# Fitting a nanobody to a hydrophobic patch on YafO

A hydrophobic patch with charged edges poses a double problem: a binder has to cover the nonpolar surface closely while accommodating the charges around it. The mRNA interferase YafO, from Gammaproteobacteria, offers such a site on a helix and its neighboring loops. All structures and outcomes here come from computational prediction, with no binding measured.

Target sequence: MGVSVTVHKDVEFHEVAIVYAKLLEHWKRTALLPSVFGRDGQWEHNSRTLDSNIYKLHIRMPDEIPWEKYKPQIDRYSDNYLVYVQHWMDSKSFQVISIMSPKAHELAKTSFLTELERRAEEFHSI

Starting nanobody: QVQLQESGGGLVQPGGSLRLSCAASGTPYIILKMGWYRQAPGKERELVASIFLERLTKYAESVEGRFTISRDNVKNTLYLQMNSLKPEDTAMYYCRDEDSKSWGQGTQVTVSS

The two are predicted to dock like this:
């Protein structure tokens, strides 16, 4: 096993982040995709977030209707992101650094990506 | 395919306590959200409490402070601790898997002198 997922101290929606970090850990260990997890990707045109190993996972918040299990992960779009980082030295170590909700797409067009880079750098320094 | 089995109902005096249990089986997935509902005769079934995984809880106003929902993901079991019971809590109590929309068969709670 060996998968570990932590939560950054500055994360938004802290109680949700704690729960979703456990869910992310389970997904990485078992490959069983939770119905609140959707499309997983990166900001492919932003070299700084790419270099920082930052991923954006489309999510449904706990009060939202989850996706049907038959819906392929790549087709599960939302405007909420669970933002996580894979550690540069330990591929089984991850951290949830942000929950962007609501209107995650609009927030991603701001300097908030620089804040994500700062949080990721703190995790990578461990 | 999720099967739910409630237990722990019974007759109790006002001010008393009961602990309901619901055992879930029939799925390899973690059930994300579970809830307790109740239905009194002649009324619609209503949400009493819900829980997301082991931590994020919500309660109906009428039971907040008196009832506590919890779960054990290892045993795949949902609980409802009911304290300070009142006659208006009398109902059939149902466990629900919110992911699959599956219901248990219910357990009767009767609060009476």
């Amino acid at each position: 096993m060996g998968v570990s997922v932590t939560v950054h101290k500055d994360v938004e929606f802290h109680e949700v982040a704690i729960v979703y970090a456990k869910l992310l850990e389970h997904w990485k260990r078992t490959a069983l995709l939770p119905s609140v997890f959707g499309r997983d990707g990166q900001w492919e045109h932003n070299s700084r977030t790419l270099d920082s190993n930052i991923y954006k996972l489309h999510i449904r918040m706990p009060d939202e209707i989850p996706w049907e299990k038959y819906k392929p992960q790549i087709d599960r779009y939302s405007d909420n992101y669970l933002v996580y980082v894979q550690h540069w030295m330990d591929s089984k170590s991850f951290q949830v650094i942000s929950i962007m909700s609501p209107k995650a797409h609009e927030l991603a067009k701001t300097s908030f990506l620089t804040e994500l880079e700062r949080r990721a750098e703190e995790f990578h320094s461990i | 395919q999720v099967q739910l089995q409630e237990s722990g109902g019974g007759l109790v005096q006002p001010g008393g306590s009961l602990r309901l249990s619901c055992a879930a089986s029939g799925t390899p997935y973690i059930i994300l959200k579970m809830g307790w509902y109740r239905q009194a005769p002649g009324k619609e079934r209503e949400l009493v409490a819900s829980i997301f995984l082991e931590r994020l809880t919500k309660y109906a106003e009428s039971v907040e402070g008196r009832f506590t929902i919890s779960r054990d993901n290892v045993k795949n079991t949902l609980y409802l601790q009911m304290n300070s019971l009142k006659p208006e809590d009398t109902a059939m109590y149902y466990c629900r898997d919110e992911d699959s929309k599956s219901w248990g068969q219910g357990t009767q709670v009767t609060v009476s002198s």

Residues are numbered sequentially along each chain, without an antibody scheme. YafO's helix presents nonpolar Val16, Val19 and Leu23 beside charged Glu15 and Lys22. The nanobody's CDR2 loop lies against this helix, while CDR1 meets Leu23, His26 and the target's loop residues Leu32 and Val36. Each mutant is built on the running best, initially the starting nanobody, and compared with it.

## Phe52Ile and Leu56Ile

Pairing Phe52Ile with Leu56Ile is predicted to be deleterious. The binder's Phe52 rests against YafO's Val19, Tyr20 and Pro62, and Leu56 against Glu15, Val16, Val19 and Pro62. The mutant cannot be placed reliably. Isoleucine is also hydrophobic, so shape may be the difficulty.

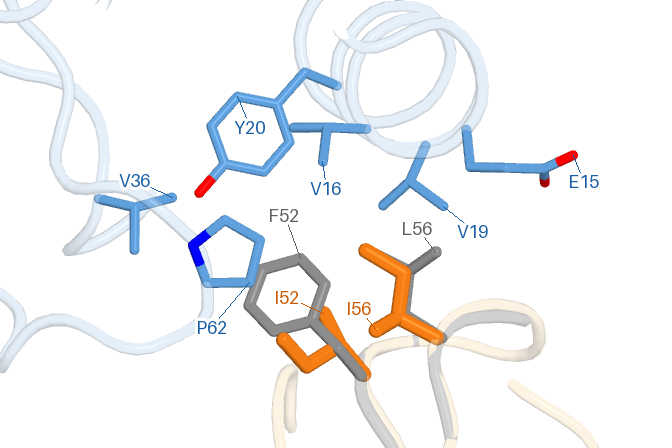
Phe52Ile and Leu56Ile overlaid on the earlier pose near Val16, Val19, Tyr20 and Pro62, with old side chains gray, new ones orange and target residues blue. Each close-up shows one of several predicted models, with close polar atoms joined by dashes; the text goes by what most predictions agree on, which may be fewer bonds.

## Glu54Asp and Asp99Glu

Glu54Asp and Asp99Glu together are predicted to be strongly beneficial. Glu54 only grazes YafO's Lys22, whereas the shorter Asp54 forms a salt bridge with it. In CDR3, Asp99 has no consistent partner, but Glu99 hydrogen-bonds to the target's Ser35 and pairs with its Lys69. The binder's Leu53 also gains contact with Lys22. Charge is unchanged, which suggests that reach matters, though neither edit can be credited alone. This mutant becomes the running best.

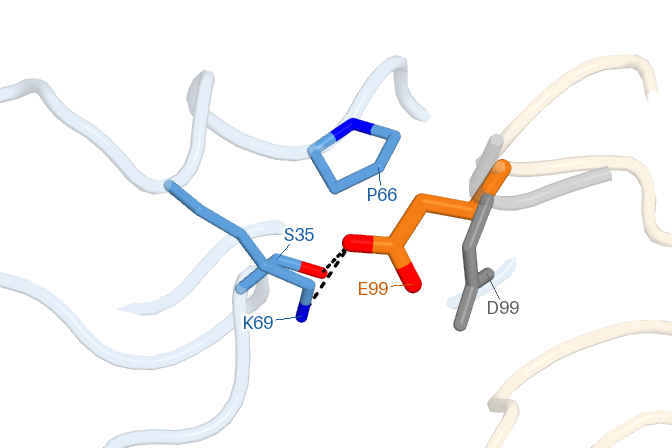
Asp99Glu beside the target's Ser35, Pro66 and Lys69.

## Ile30Val and Phe52Tyr

For Ile30Val with Phe52Tyr, the prediction is strongly deleterious. Ile30 normally lies against YafO's Leu23 and His26, but the mutant has no dependable binding mode. Valine may cover too little, or tyrosine's hydroxyl may fit poorly in largely nonpolar surroundings.

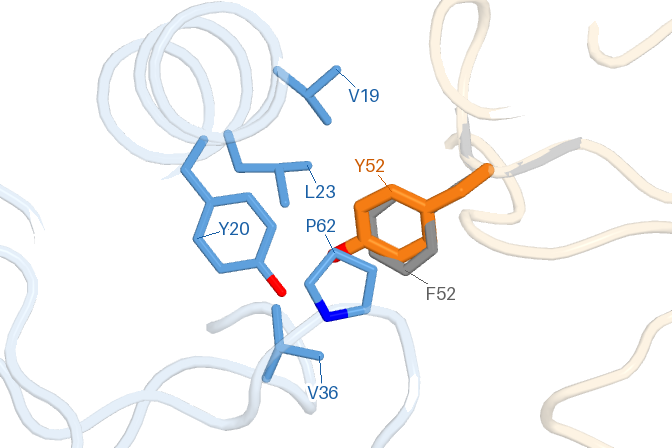
Phe52Tyr overlaid on the earlier pose, near the target's Val19, Tyr20 and Pro62.

## Leu53Val

The single edit Leu53Val is predicted to be beneficial. Valine keeps leucine's contacts with YafO's Val19 and Leu23 and gives up the one with Lys22, while the binder's Pro28 settles against the target's Leu32. A more compact side chain may let the loops seat better. Val53 is carried forward.

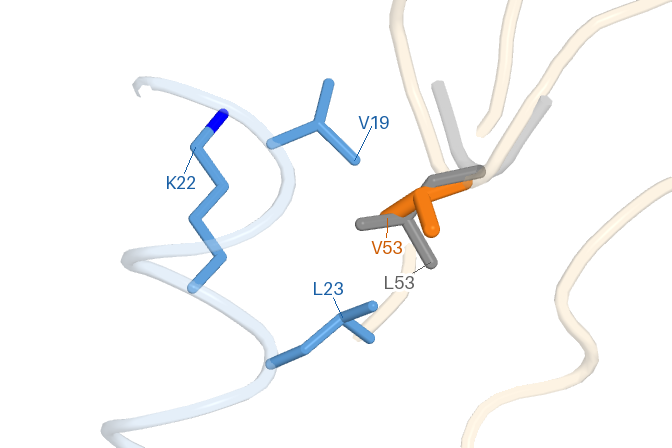
Leu53Val facing the target's Val19, Lys22 and Leu23.

## Leu32Val

In the binder's CDR1, Leu32Val is predicted to be deleterious. Leucine spans YafO's Leu23 and Val36, but valine reaches only Leu23. The binder's Phe52 picks up Val36, apparently without making up the loss, and the running best stands.

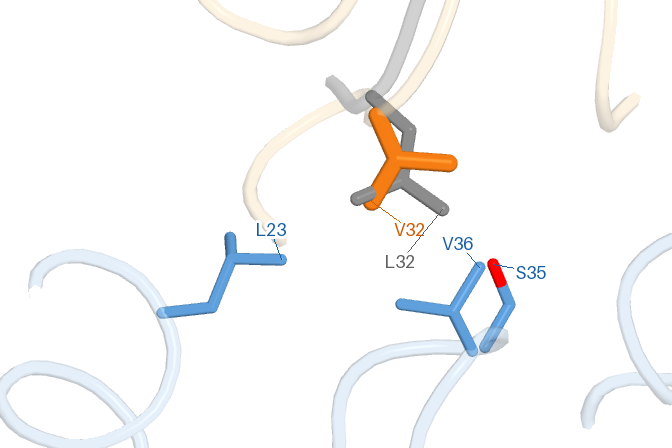
The binder's Leu32Val beside the target's Leu23, Ser35 and Val36.

## Leu32Val, Arg55Ala and Glu98Met

Combining Leu32Val, Arg55Ala and Glu98Met is predicted to be beneficial, and all three enter the running best. Arg55 forms a salt bridge with YafO's Glu15 and leans on Ile18 and Val19, but it also sits near the positive Lys22. Ala55 merely brushes Val19, so relief of repulsion may outweigh the lost contacts. The binder's Val32 and Phe52 now both meet the target's Val36, while position 98 has no lasting contact before or after. This mutant alone cannot assign the credit.

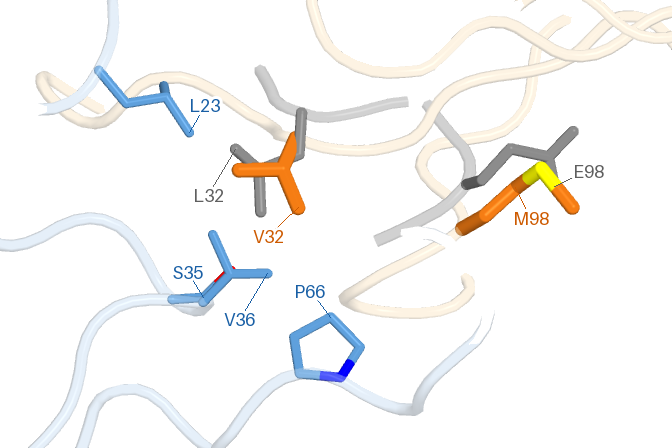
Leu32Val and Glu98Met with the target's Leu23, Ser35, Val36 and Pro66.

## Phe52Met, Val53Ile and Asp54Tyr

A strongly deleterious effect is predicted for Phe52Met, Val53Ile and Asp54Tyr together. They remove an aromatic ring, enlarge the side chain facing YafO's Val19 and Leu23, and eliminate the charge paired with its Lys22. No trustworthy complex emerges to show which matters most.

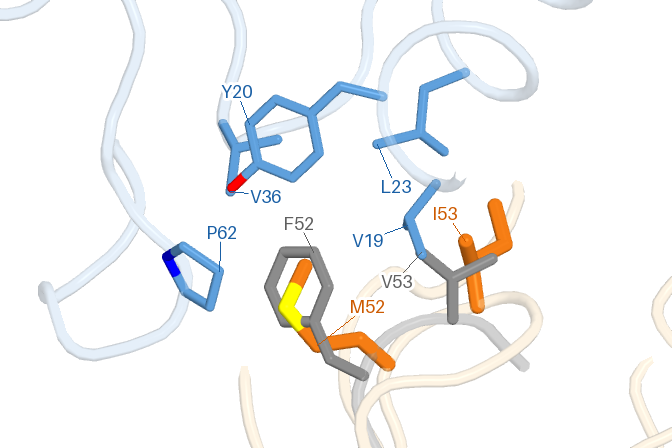
Phe52Met and Val53Ile near the target's Val19, Tyr20, Leu23 and Pro62.

## Tyr29Thr

Tyr29Thr is predicted to be deleterious. The tyrosine covers Leu32 and Leu33 in YafO's loop, and threonine scarcely reaches either. These leucines seem to need a broad side chain over them, and Tyr29 stays.

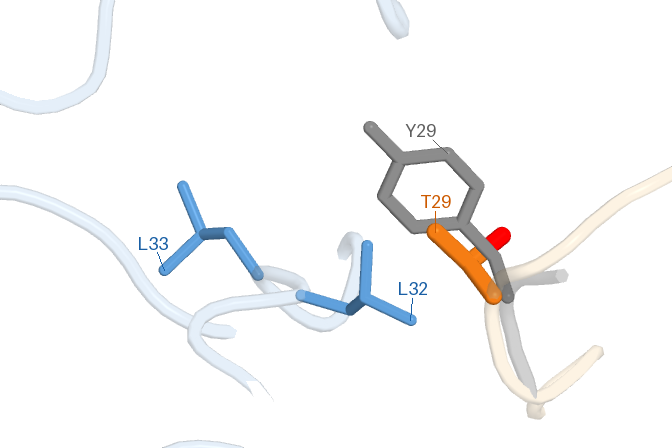
Tyr29Thr beside the target's Leu32 and Leu33.

## Tyr29Trp, Leu56Ile and Glu99Met

The mutant carrying Tyr29Trp, Leu56Ile and Glu99Met is predicted to be strongly deleterious. Its position on YafO is uncertain, so new contacts cannot be read. Methionine cannot reproduce glutamate's hydrogen bond to the target's Ser35, and the other edits may disturb nonpolar packing.

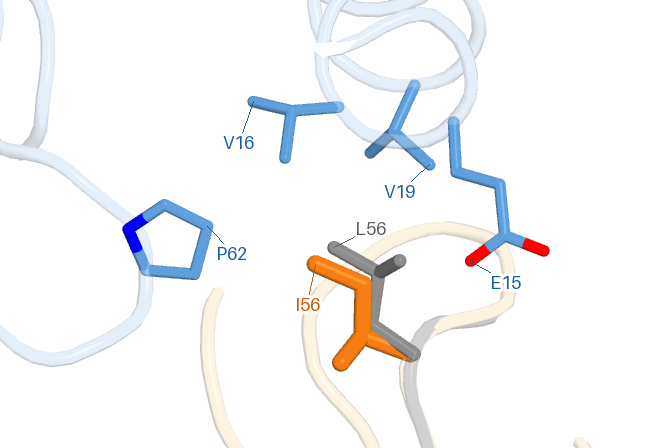
Leu56Ile overlaid on the earlier pose, by the target's Glu15, Val16, Val19 and Pro62.

## Lys33Phe, Phe52Gly and Val53Leu

Together, Lys33Phe, Phe52Gly and Val53Leu are predicted to be highly deleterious. Lys33 only skims YafO's Pro62, whereas Phe52 is central to the interface. Glycine would plausibly leave a hollow there, and Leu53 reverses an earlier gain, but the modelled complex is too uncertain to confirm a cause.

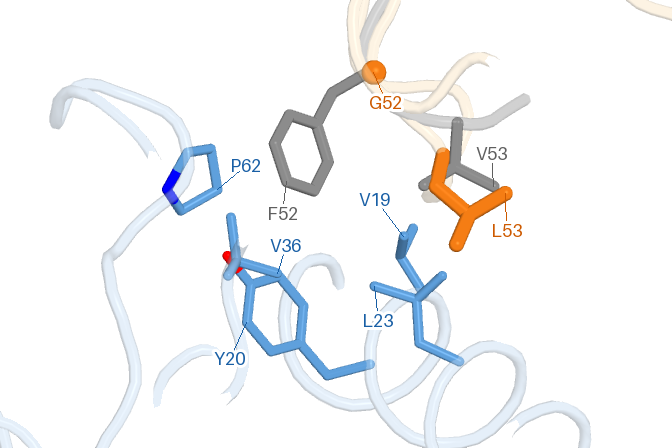
Phe52Gly and Val53Leu overlaid on the earlier pose, with the target's Val19, Tyr20, Leu23 and Pro62.

## Phe52Trp and Glu99Tyr

With Phe52Trp and Glu99Tyr, the predicted effect is strongly deleterious. No convincing arrangement is found. Tryptophan may be too large for the space among YafO's Val19, Tyr20, Val36 and Pro62, and tyrosine may disrupt the bond to its Ser35.

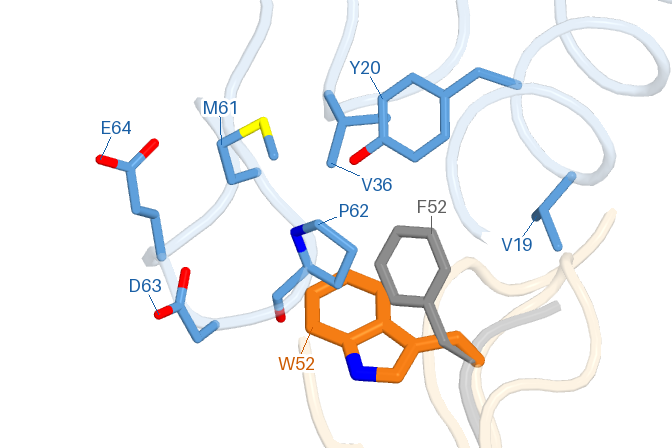
Phe52Trp overlaid on the earlier pose, among the target's Val19, Tyr20, Val36 and Pro62.

## Pro28Asn, Tyr29Lys and Leu56Met

Pro28Asn, Tyr29Lys and Leu56Met are jointly predicted to be strongly deleterious. Met56 retains leucine's partners. In CDR1, however, packing against the target's Leu32 and Leu33 gives way to glancing contacts with its His26 and Leu32. The polar replacements are therefore the likelier cause, although Met56 is not tested alone.

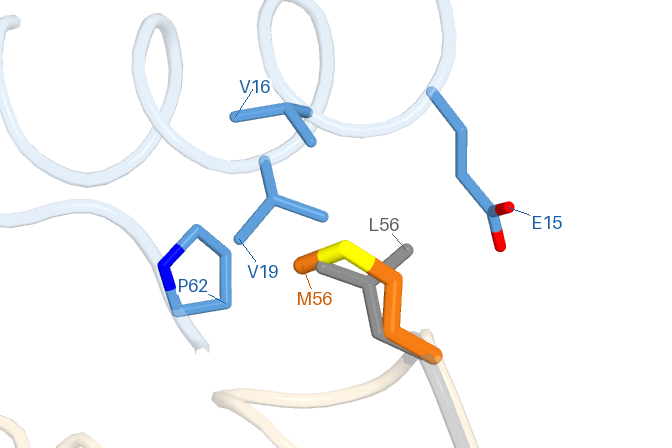
Leu56Met against the target's Glu15, Val16, Val19 and Pro62.

## Ile30Pro and Asp54Gln

The prediction for Ile30Pro with Asp54Gln is highly deleterious. The mutant finds no well-defined position. Proline could bend CDR1 away from YafO's Leu23 and His26, while neutral glutamine cannot form a salt bridge with its Lys22.

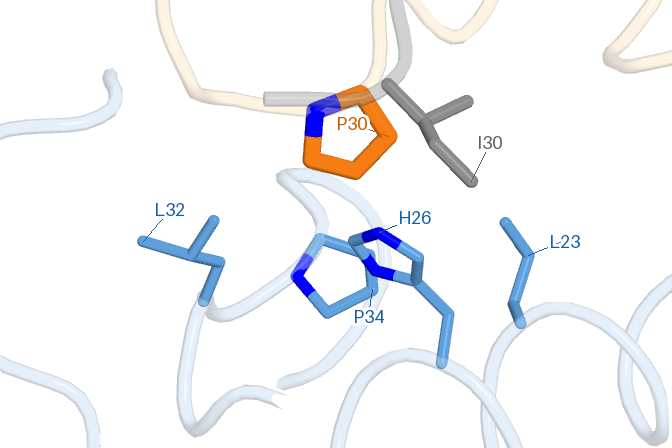
Ile30Pro near the target's Leu23, His26, Leu32 and Pro34.

## Ala55Arg

Ala55Arg is predicted to be deleterious. Arginine regains the salt bridge with YafO's Glu15 and the contacts with Ile18 and Val19, and the binder's Tyr29 meets the target's Lys69. Yet arginine again lies close to the target's Lys22. This isolated reversal supports keeping alanine, and suggests that a salt bridge may not repay the cost of a nearby like charge.

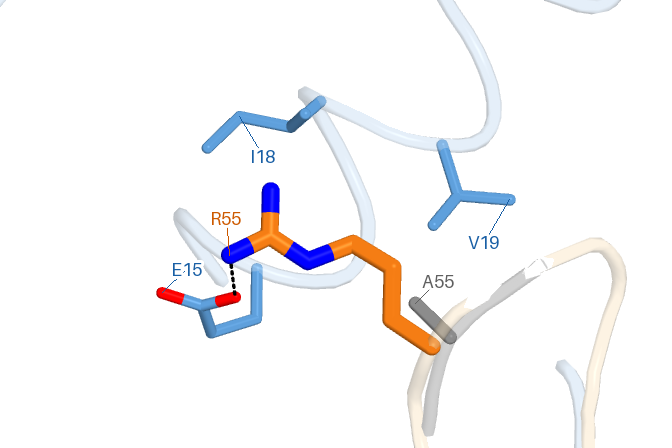
Ala55Arg beside the target's Glu15, Ile18 and Val19.

## Val32Leu, Phe52Asn and Leu56His

Introducing Val32Leu, Phe52Asn and Leu56His is predicted to be strongly deleterious. No reliable complex results. Leucine at binder position 32 is tolerated in earlier designs, so suspicion falls on the polar groups replacing the nonpolar cover over YafO's Val19 and Pro62.

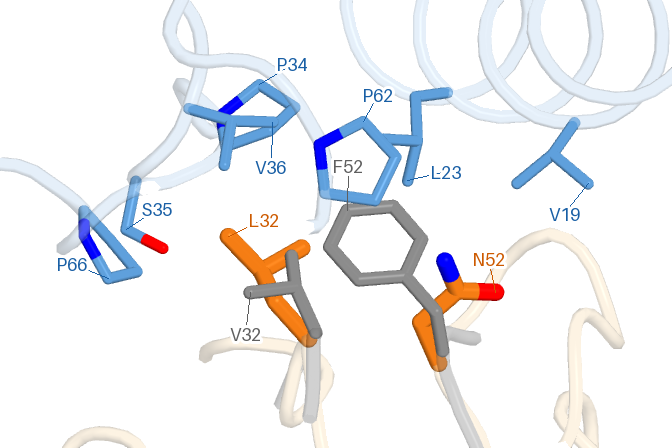
Val32Leu and Phe52Asn overlaid on the earlier pose, near the target's Val19, Leu23, Val36 and Pro62.

## Asp54Trp

On its own, Asp54Trp is predicted to be deleterious. Tryptophan trades the salt bridge for packing against YafO's Lys22 and Leu23, and the binder's Tyr29 gains contact with the target's Lys69. A complementary charge appears more useful here than extra nonpolar surface.

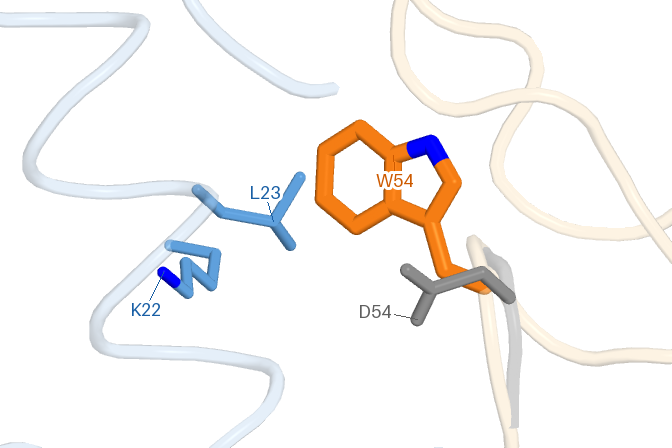
Asp54Trp facing the target's Lys22 and Leu23.

## Ile30Leu and Glu99Gln

Ile30Leu plus Glu99Gln is predicted to be strongly deleterious. Gln99 preserves the hydrogen bond to YafO's Ser35 and rests against it. Leu30, however, hardly meets the target's Leu23 and His26, and the binder's Pro28 loses its hold on the target's Leu32. This points to loosened CDR1 packing, although the lost charge may contribute.

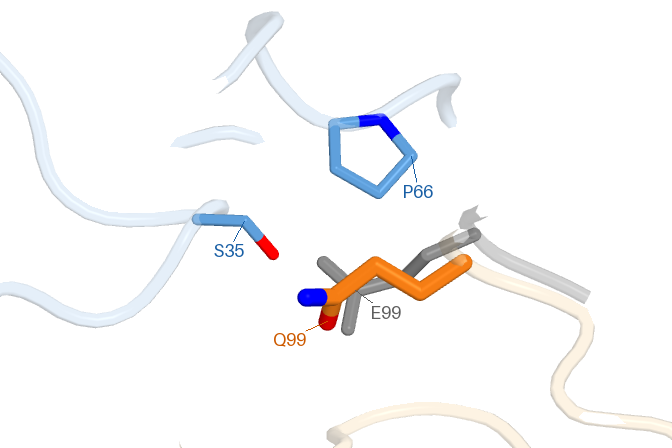
Glu99Gln beside the target's Ser35 and Pro66.

## Tyr29Arg and Glu99Asp

Tyr29Arg with Glu99Asp is predicted to be deleterious. Asp99 still hydrogen-bonds to YafO's Ser35, and the binder's Val32 gains contact with the target's Leu23. Arg29 bonds to the backbone of the target's Leu33 but gives up tyrosine's packing on the loop leucines, probably a poor exchange.

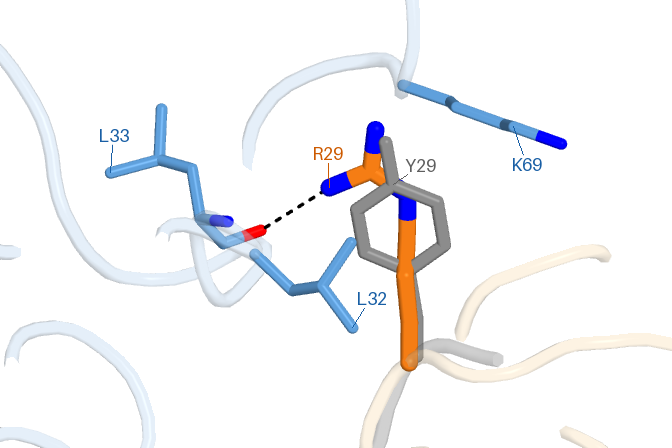
Tyr29Arg near the target's Leu32, Leu33 and Lys69.

## What YafO wants from a binder

The best design overall carries Leu32Val, Leu53Val, Glu54Asp, Arg55Ala, Glu98Met and Asp99Glu. Together these edits are predicted to be strongly beneficial relative to the start, and the interface is modelled with confidence.

Final nanobody: QVQLQESGGGLVQPGGSLRLSCAASGTPYIIVKMGWYRQAPGKERELVASIFVDALTKYAESVEGRFTISRDNVKNTLYLQMNSLKPEDTAMYYCRDMESKSWGQGTQVTVSS

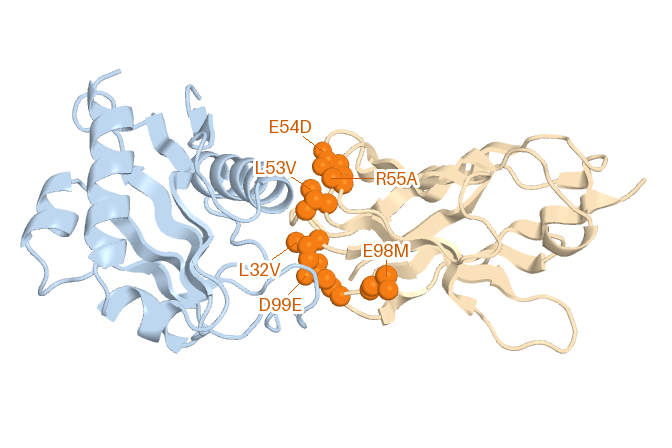
The final complex, with YafO pale blue, the nanobody pale orange and side chains that differ from the start as orange spheres.

The predictions favor a closely fitted nonpolar center in CDR2: Phe52 among the target's Val19, Tyr20, Val36 and Pro62, a compact Val53 over its Val19 and Leu23, and Leu56 by its Val16. Every mutant altering position 52 or 56 fares worse, though always with other edits present.

In CDR1, they favor Pro28 and aromatic Tyr29 over the target's loop leucines, with Ile30 against its Leu23 and His26. The binder's Val32 meets the target's Val36, but is predicted to be deleterious when introduced alone, and Met98 has no evident interface role.

At the edges, the favored residues are a short acid at position 54 for YafO's Lys22, alanine over arginine at 55, and a hydrogen-bond partner such as Glu99 for its Ser35. The predictions argue against positive charge near Lys22, polar replacements over the hydrophobic patch, and assuming that similar hydrophobic side chains are interchangeable.